An arginine stands in a helix of this bacterial DUF4911 domain-containing protein, its positive charge flanked by greasy isoleucines. The nanobody we start from covers that helix and a nearby loop. All structures here are computed rather than measured, and so is every verdict on whether a mutation strengthens, weakens or preserves binding.

Target: MPINETKIYHIKVIRNDISYLRWTIESYDGMAVVSTLDPKAALLEIKVAAGCENIFINLIRSLIQHEHIQIDLGCNIL

Starting nanobody: EVQLVESGGGTVQPGGSLRLSCEVSGTGYITLNLGWDRQAPGKQRELVATIDTNGNTNYADSVKGRFAISRDKDKNTVYLEMNNLKPEDTAVYYCDVFLVIRSTGRAEISWGQGTQVTVSS

Here is the predicted structure of the unmutated complex.
């Protein structure tokens, strides 16, 4: 199975949450790299390291459930 | 819209086993992962087990080695096999889906109505 591929996610959040989200994601050593693609639209690109996708998805789940952060993942249409 | 229907709860003696089922249906969303939560009286809801779209699983320490999560992609059904049940496993068990709504792109968690598991001492 191809588990060595970097996975790219595009997410939108409320602008005020950009700094917190970036800081939180980057605190996980080696998990992901965050880039702001459009600061006006609060569009972020997150490159998740191979093998870290499960950790990343569970982090997003926790942010929604416990931190009540609104996250739009629609840019990642499957 | 997602719909989650749990079944398989009941009363069992300590050391017993139960198998919970959750039928997941509906359209308009993309599944990120699935799982089971539980809430015991006087306690906060806790995540018990998750399974992602690749079949990778994760468990709470309190149930590791005793519980097994699995899914049947053909039936869109999630299972929780619970073995060696203890009185502290008594709780309402909720099936959950972490999903993205296609129309809005919003990520959210949806839970079923829950099924009672009681382990009588």
């Amino acid at each position: 199975m191809p588990i060595n591929e970097t996975k790219i996610y595009h997410i939108k959040v409320i602008r005020n949450d950009i700094s917190y989200l970036r800081w939180t994601i980057e605190s996980y050593d080696g998990m992901a790299v965050v880039s702001t693609l459009d600061p006006k639209a609060a569009l972020l690109e997150i490159k998740v390291a191979a093998g870290c996708e499960n950790i990343f998805i569970n982090l997003i789940r926790s942010l929604i459930q416990h931190e009540h952060i609104q996250i739009d993942l629609g840019c990642n249409i499957l | 819209e997602v719909q989650l229907v749990e079944s398989g709860g009941g009363t069992v003696q300590p050391g017993g086993s139960l198998r919970l089922s959750c039928e997941v249906s509906g359209t308009g969303y993309i599944t990120l992962n699935l799982g089971w939560d539980r809430q015991a009286p006087g306690k906060q809801r806790e995540l018990v087990a998750t399974i992602d779209t690749n079949g990778n699983t994760n468990y709470a320490d309190s149930v590791k080695g005793r519980f097994a999560i699995s899914r049947d992609k053909d039936k869109n059904t999630v299972y929780l096999e619970m073995n060696n049940l203890k009185p502290e496993d008594t709780a309402v068990y909720y099936c959950d889906v972490f999903l993205v709504i296609r129309s809005t792109g919003r990520a959210e968690i949806s839970w079923g109505q829950g099924t009672q598991v009681t382990v009588s001492s």

Numbering runs sequentially along each chain, with no antibody scheme. The target's arginine, R61, forms salt bridges with nanobody D37 and D96 and a hydrogen bond with N33. The nanobody's CDR3 lays F98 against the helix and makes backbone hydrogen bonds with the loop at target I71, L73 and G74. Mutations are always in the nanobody, and each design is compared with its parent, the best design so far.

## Design 1: I109G

Predicted binding under I109G is severely impaired. In the parent, CDR3's I109 rests against target R61 and Q65, while the variant cannot be placed reliably. Glycine removes the side chain and loosens the backbone, and either could be costly.

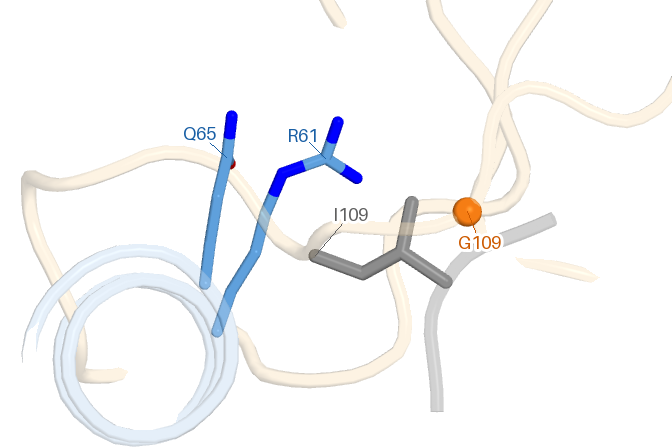
I109G laid onto the parent's pose near target R61 and Q65, with the old side chain gray, the new one orange and target residues blue. Dashes in these pictures mark polar contacts in a single prediction; the text counts only contacts that most of the models share.

## Design 2: A107M

When A107M is modeled, the complex is stabilized. The CDR3 alanine touches target L73 and bonds to I71 through its backbone. Methionine keeps both and adds side-chain contact with I64 and I71, probably filling hydrophobic space that alanine leaves empty. Nearby, nanobody R106 gains contact with target D72, while G105 loses its bond to G74. This becomes the parent.

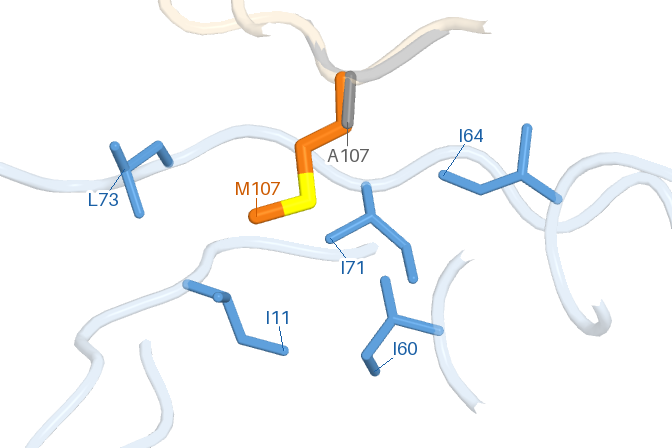
A107M among target I11, I60, I64, I71 and L73.

## Design 3: F98Y/G105N

The F98Y/G105N variant is predicted to be a much weaker binder. F98 normally nestles among target I57, I60, R61 and I64, and G105 makes a backbone bond to L73. The variant has no dependable binding mode. A hydroxyl may be unwelcome among isoleucines, or CDR3 may need glycine's flexibility.

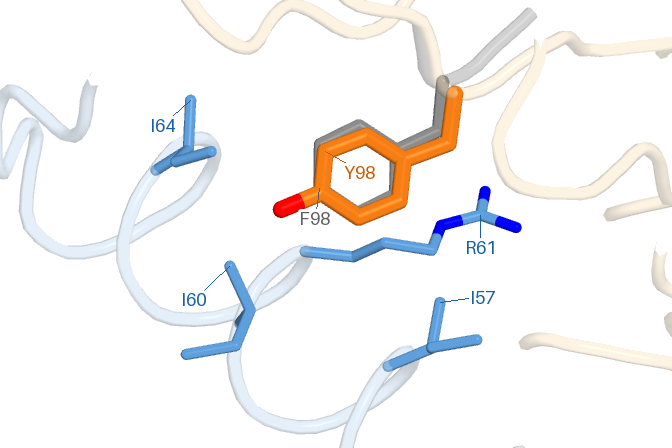
F98Y beside target I57, I60, R61 and I64.

## Design 4: T104Y

Computed binding under T104Y is essentially preserved. Threonine and tyrosine both just graze target D72, so this CDR3 position seems to have room to spare. The parent stays.

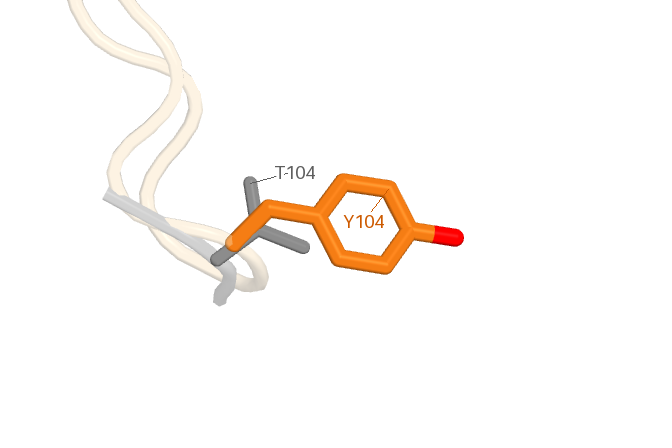
T104Y, with no target residue close enough to draw.

## Design 5: T57Y/F98I

Modeling T57Y/F98I greatly destabilizes the complex. In the parent, CDR2's T57 only brushes target N54, while F98 sits squarely on the helix. The variant's placement is uncertain. Isoleucine may be a poor substitute for a broad ring, though the new tyrosine could also be responsible.

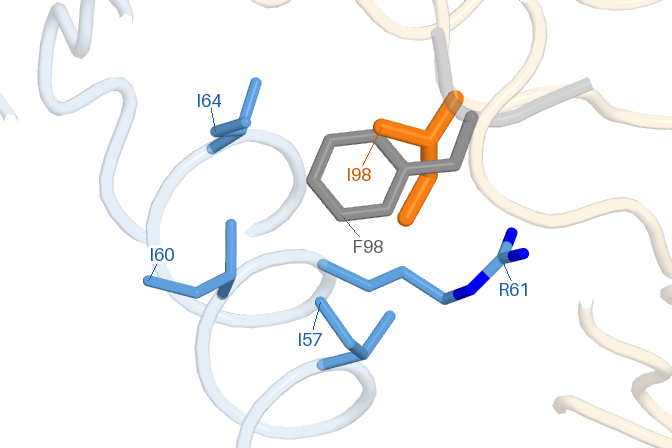
F98I beside target I57, I60, R61 and I64.

## Design 6: D52N/V100L

With D52N/V100L, the nanobody is expected to bind far more weakly. CDR2's position 52 still skims target N54, and CDR3's position 100 still leans on L73. The contacts do not explain the drop.

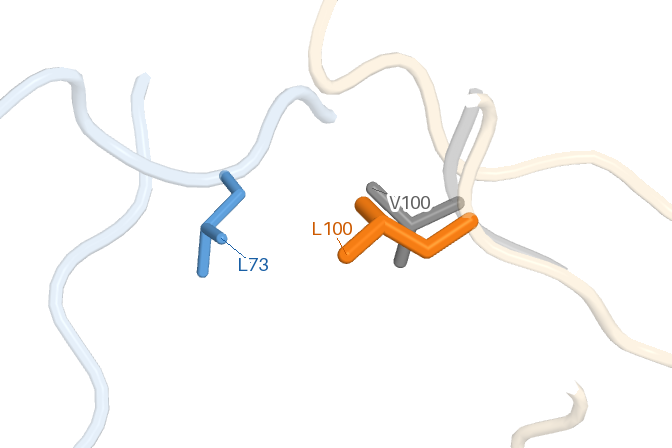
V100L next to target L73.

## Design 7: R106G

Predicted binding under R106G is sharply impaired. The CDR3 arginine lies along target Q70 and D72, forming a salt bridge with the latter. Glycine has only glancing contact with I71 and D72, so the lost charge pair and lost surface are likely causes.

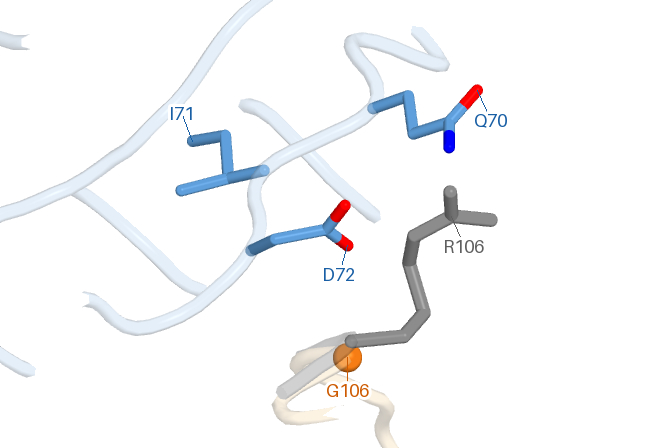
R106G beside target Q70, I71 and D72.

## Design 8: F98Y/V100G

When F98Y/V100G is modeled, the complex is heavily destabilized. No convincing arrangement emerges. One mutation makes the ring on the target helix more polar and the other removes the side chain against target L73, so both could undermine hydrophobic contact.

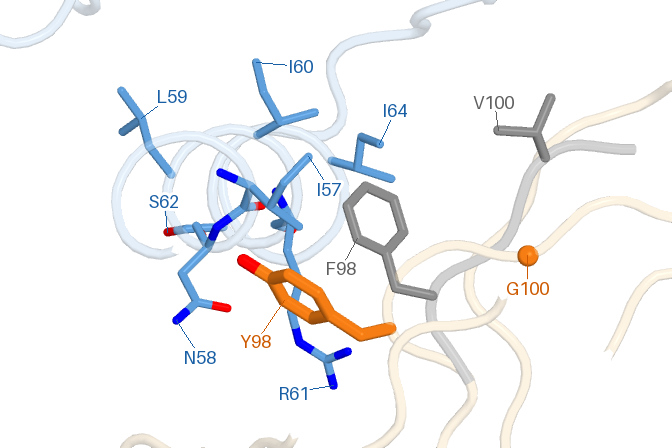
F98Y/V100G laid onto the parent's pose, with target residues including I57, I60, R61 and I64.

## Design 9: M107Y

The M107Y variant is a weaker binder in the model. Tyrosine keeps the backbone bond to target I71 and contact with I71 and L73, trading I64 for I11 and D72. Nanobody R45 also gains a hydrogen bond to target H66. The additions do not pay off, perhaps because a rigid ring fits less comfortably than flexible methionine.

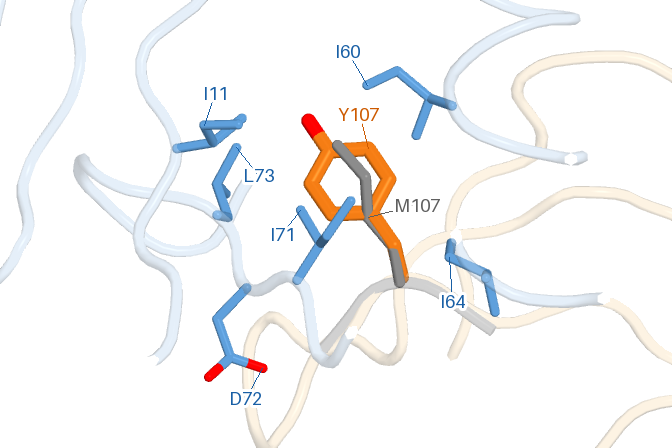
M107Y among target I11, I60, I64, I71, D72 and L73.

## Design 10: T31I/D96S

Computed binding under T31I/D96S is improved. CDR1's position 31 has no lasting target contact before or after. At CDR3's position 96, a salt bridge to target R61 becomes a hydrogen bond. With nanobody D37 already pairing with that arginine, a small neutral partner may be easier to bury, but neither mutation is tested alone. Both join A107M in the new parent.

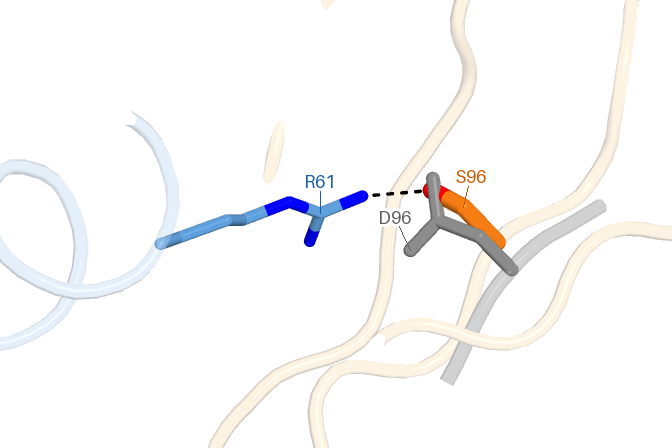
D96S next to target R61.

## Design 11: I109Y

Modeling I109Y strongly destabilizes the complex. Isoleucine's fit against target R61 and Q65 gives way to an unresolved binding mode. Since glycine also fares badly, the position appears to need a side chain of moderate bulk.

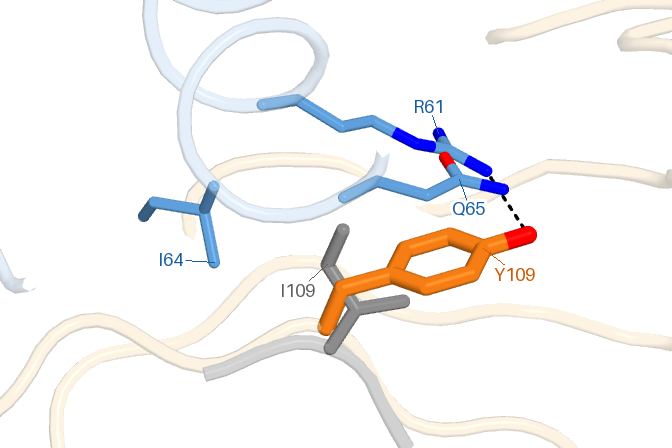
I109Y beside target R61, I64 and Q65.

## Design 12: L34Y/R106P

L34Y/R106P gives a weaker predicted binder. CDR1's position 34 remains at the fringe of target R61. Proline touches D72 but gives up the salt bridge and Q70. Nanobody T104 picks up target G74 and C75, and M107 picks up I60. The missing charge would fit the R106G result, though L34Y may contribute.

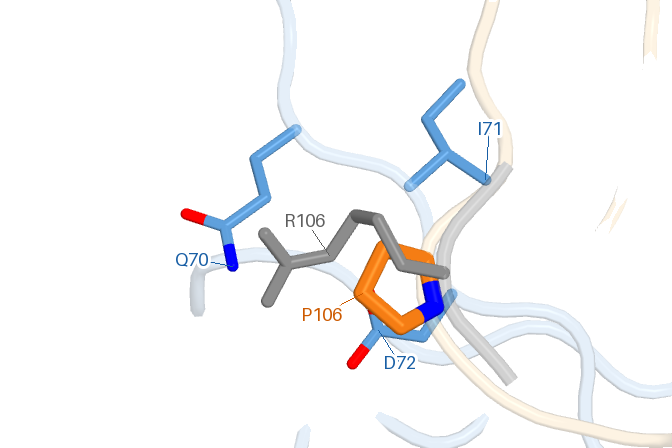
R106P beside target Q70, I71 and D72.

## Design 13: G35Y/V100F

Predicted binding under G35Y/V100F is badly impaired. In the parent, CDR1's G35 is just within reach of target R61, and V100 meets L73. The variant finds no trustworthy fit, and either large ring could be crowding the interface.

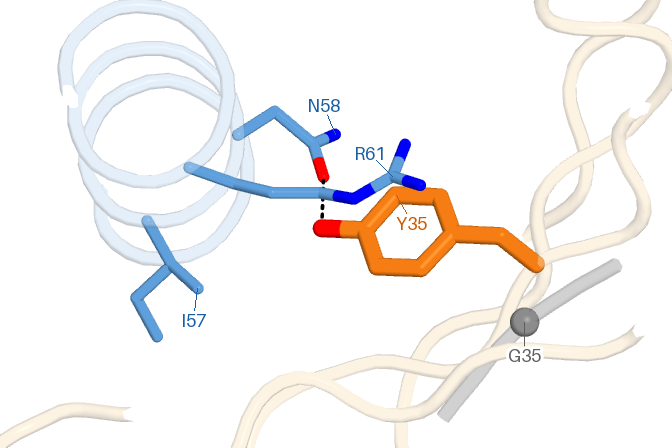
G35Y near target I57, N58 and R61.

## Design 14: N58L

When N58L is modeled, the complex is about as stable as before. The CDR2 asparagine lightly touches target N54 and the target's own N58. Leucine settles more firmly against the latter to no clear benefit, and is not carried forward.

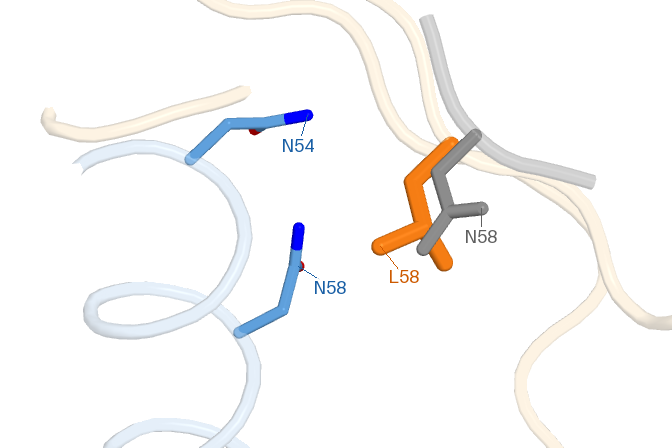
Nanobody N58L beside target N54 and N58.

## Design 15: L34Y/I109Q

The L34Y/I109Q variant is expected to be a far weaker binder. Y34 has no consistent target contact. Glutamine touches and hydrogen bonds to target R61 but lets go of Q65, while nanobody N33 and S96 lose their bonds to R61. Nanobody N33 and T50 gain bonds to target N54, and L32 meets I57. Disrupting the network around R61 may outweigh these gains, though the two mutations cannot be separated.

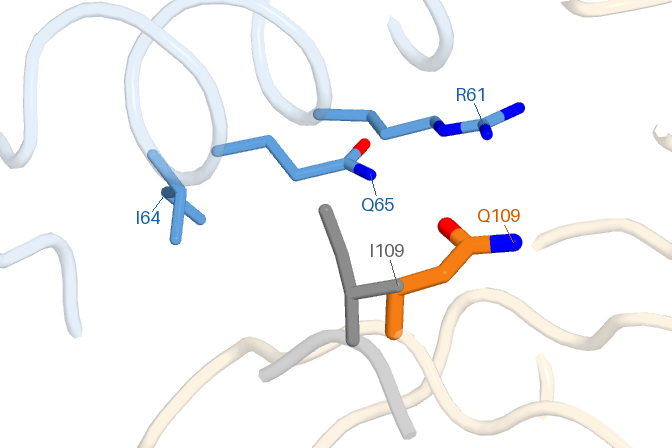
I109Q beside target R61, I64 and Q65.

## Design 16: N33T/F98Y

Computed binding under N33T/F98Y is greatly impaired. CDR1's N33 normally hydrogen bonds to target N58 and R61, near F98's seat on the helix. The model cannot settle on a placement for the variant. Threonine may be too short for those bonds, and every design containing F98Y has fared poorly, though always alongside another mutation.

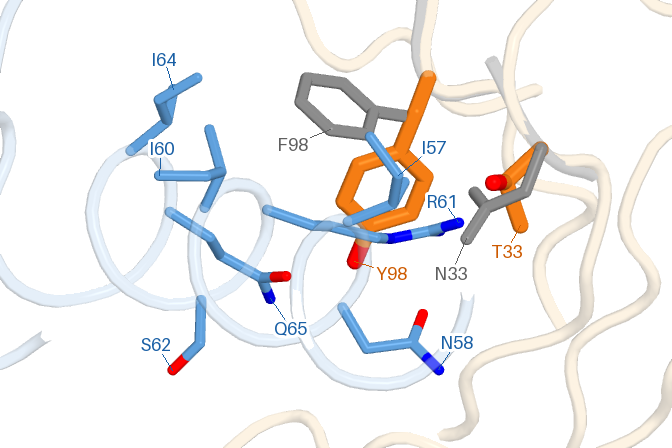
N33T/F98Y laid onto the parent's pose, with target residues including I57, N58, I60, R61 and I64.

## Design 17: T50E/M107F

Modeling T50E/M107F markedly destabilizes the complex. In CDR2, glutamate keeps threonine's hydrogen bond to target N58 and adds a salt bridge to R61. Phenylalanine retains methionine's contacts and adds I60, I64 and D72, while nanobody L32 reaches target I57. These richer contacts do not explain the loss, although the results at 96 and 107 hint that extra acid or a rigid ring could be at fault.

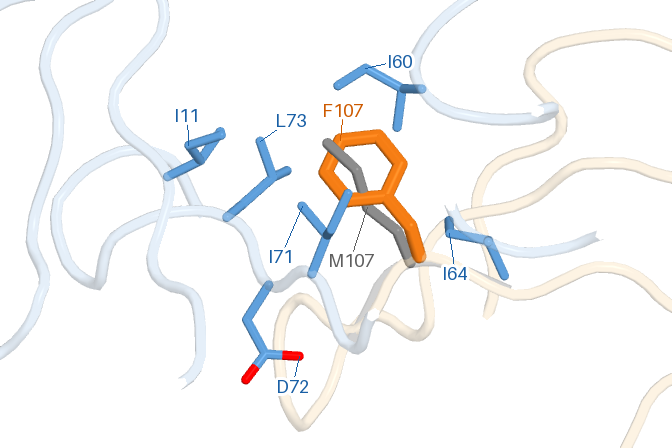
M107F among target I11, I60, I64, I71, D72 and L73.

## What the target wants

The best design is design 10, carrying T31I/D96S/A107M. It is predicted to bind far better than the starting nanobody, with moderate confidence in the modeled interface.

Its sequence: EVQLVESGGGTVQPGGSLRLSCEVSGTGYIILNLGWDRQAPGKQRELVATIDTNGNTNYADSVKGRFAISRDKDKNTVYLEMNNLKPEDTAVYYCSVFLVIRSTGRMEISWGQGTQVTVSS

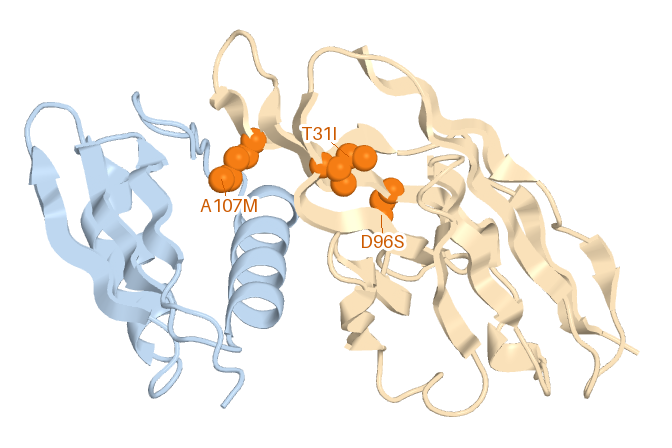
The whole final complex, with the target pale blue, the nanobody pale orange and side chains that differ from the start as orange spheres.

On the target helix, the predictions favor surrounding R61 with one acid, nanobody D37, and neutral hydrogen-bonding partners, N33 and S96. Nanobody T50 joins N33 in bonding to target N58. Hydrophobic cover comes from nanobody F98 among the helix's isoleucines, L47 against R61, I109 against R61 and Q65, and W111 against Q65.

At the target loop, they favor flexible, hydrophobic M107 against I71 and L73, positive R106 opposite D72, and compact V100 beside L73, with backbone bonds from nanobody positions 105 and 107.

The clearest things to avoid are glycine at 106 or 109 and tyrosine at 107 or 109. Replacing F98 or V100, or adding an acid near target R61, also looks risky, though that evidence comes only from paired mutations. Peripheral nanobody positions 58 and 104 tolerate the substitutions tried but offer no predicted gain.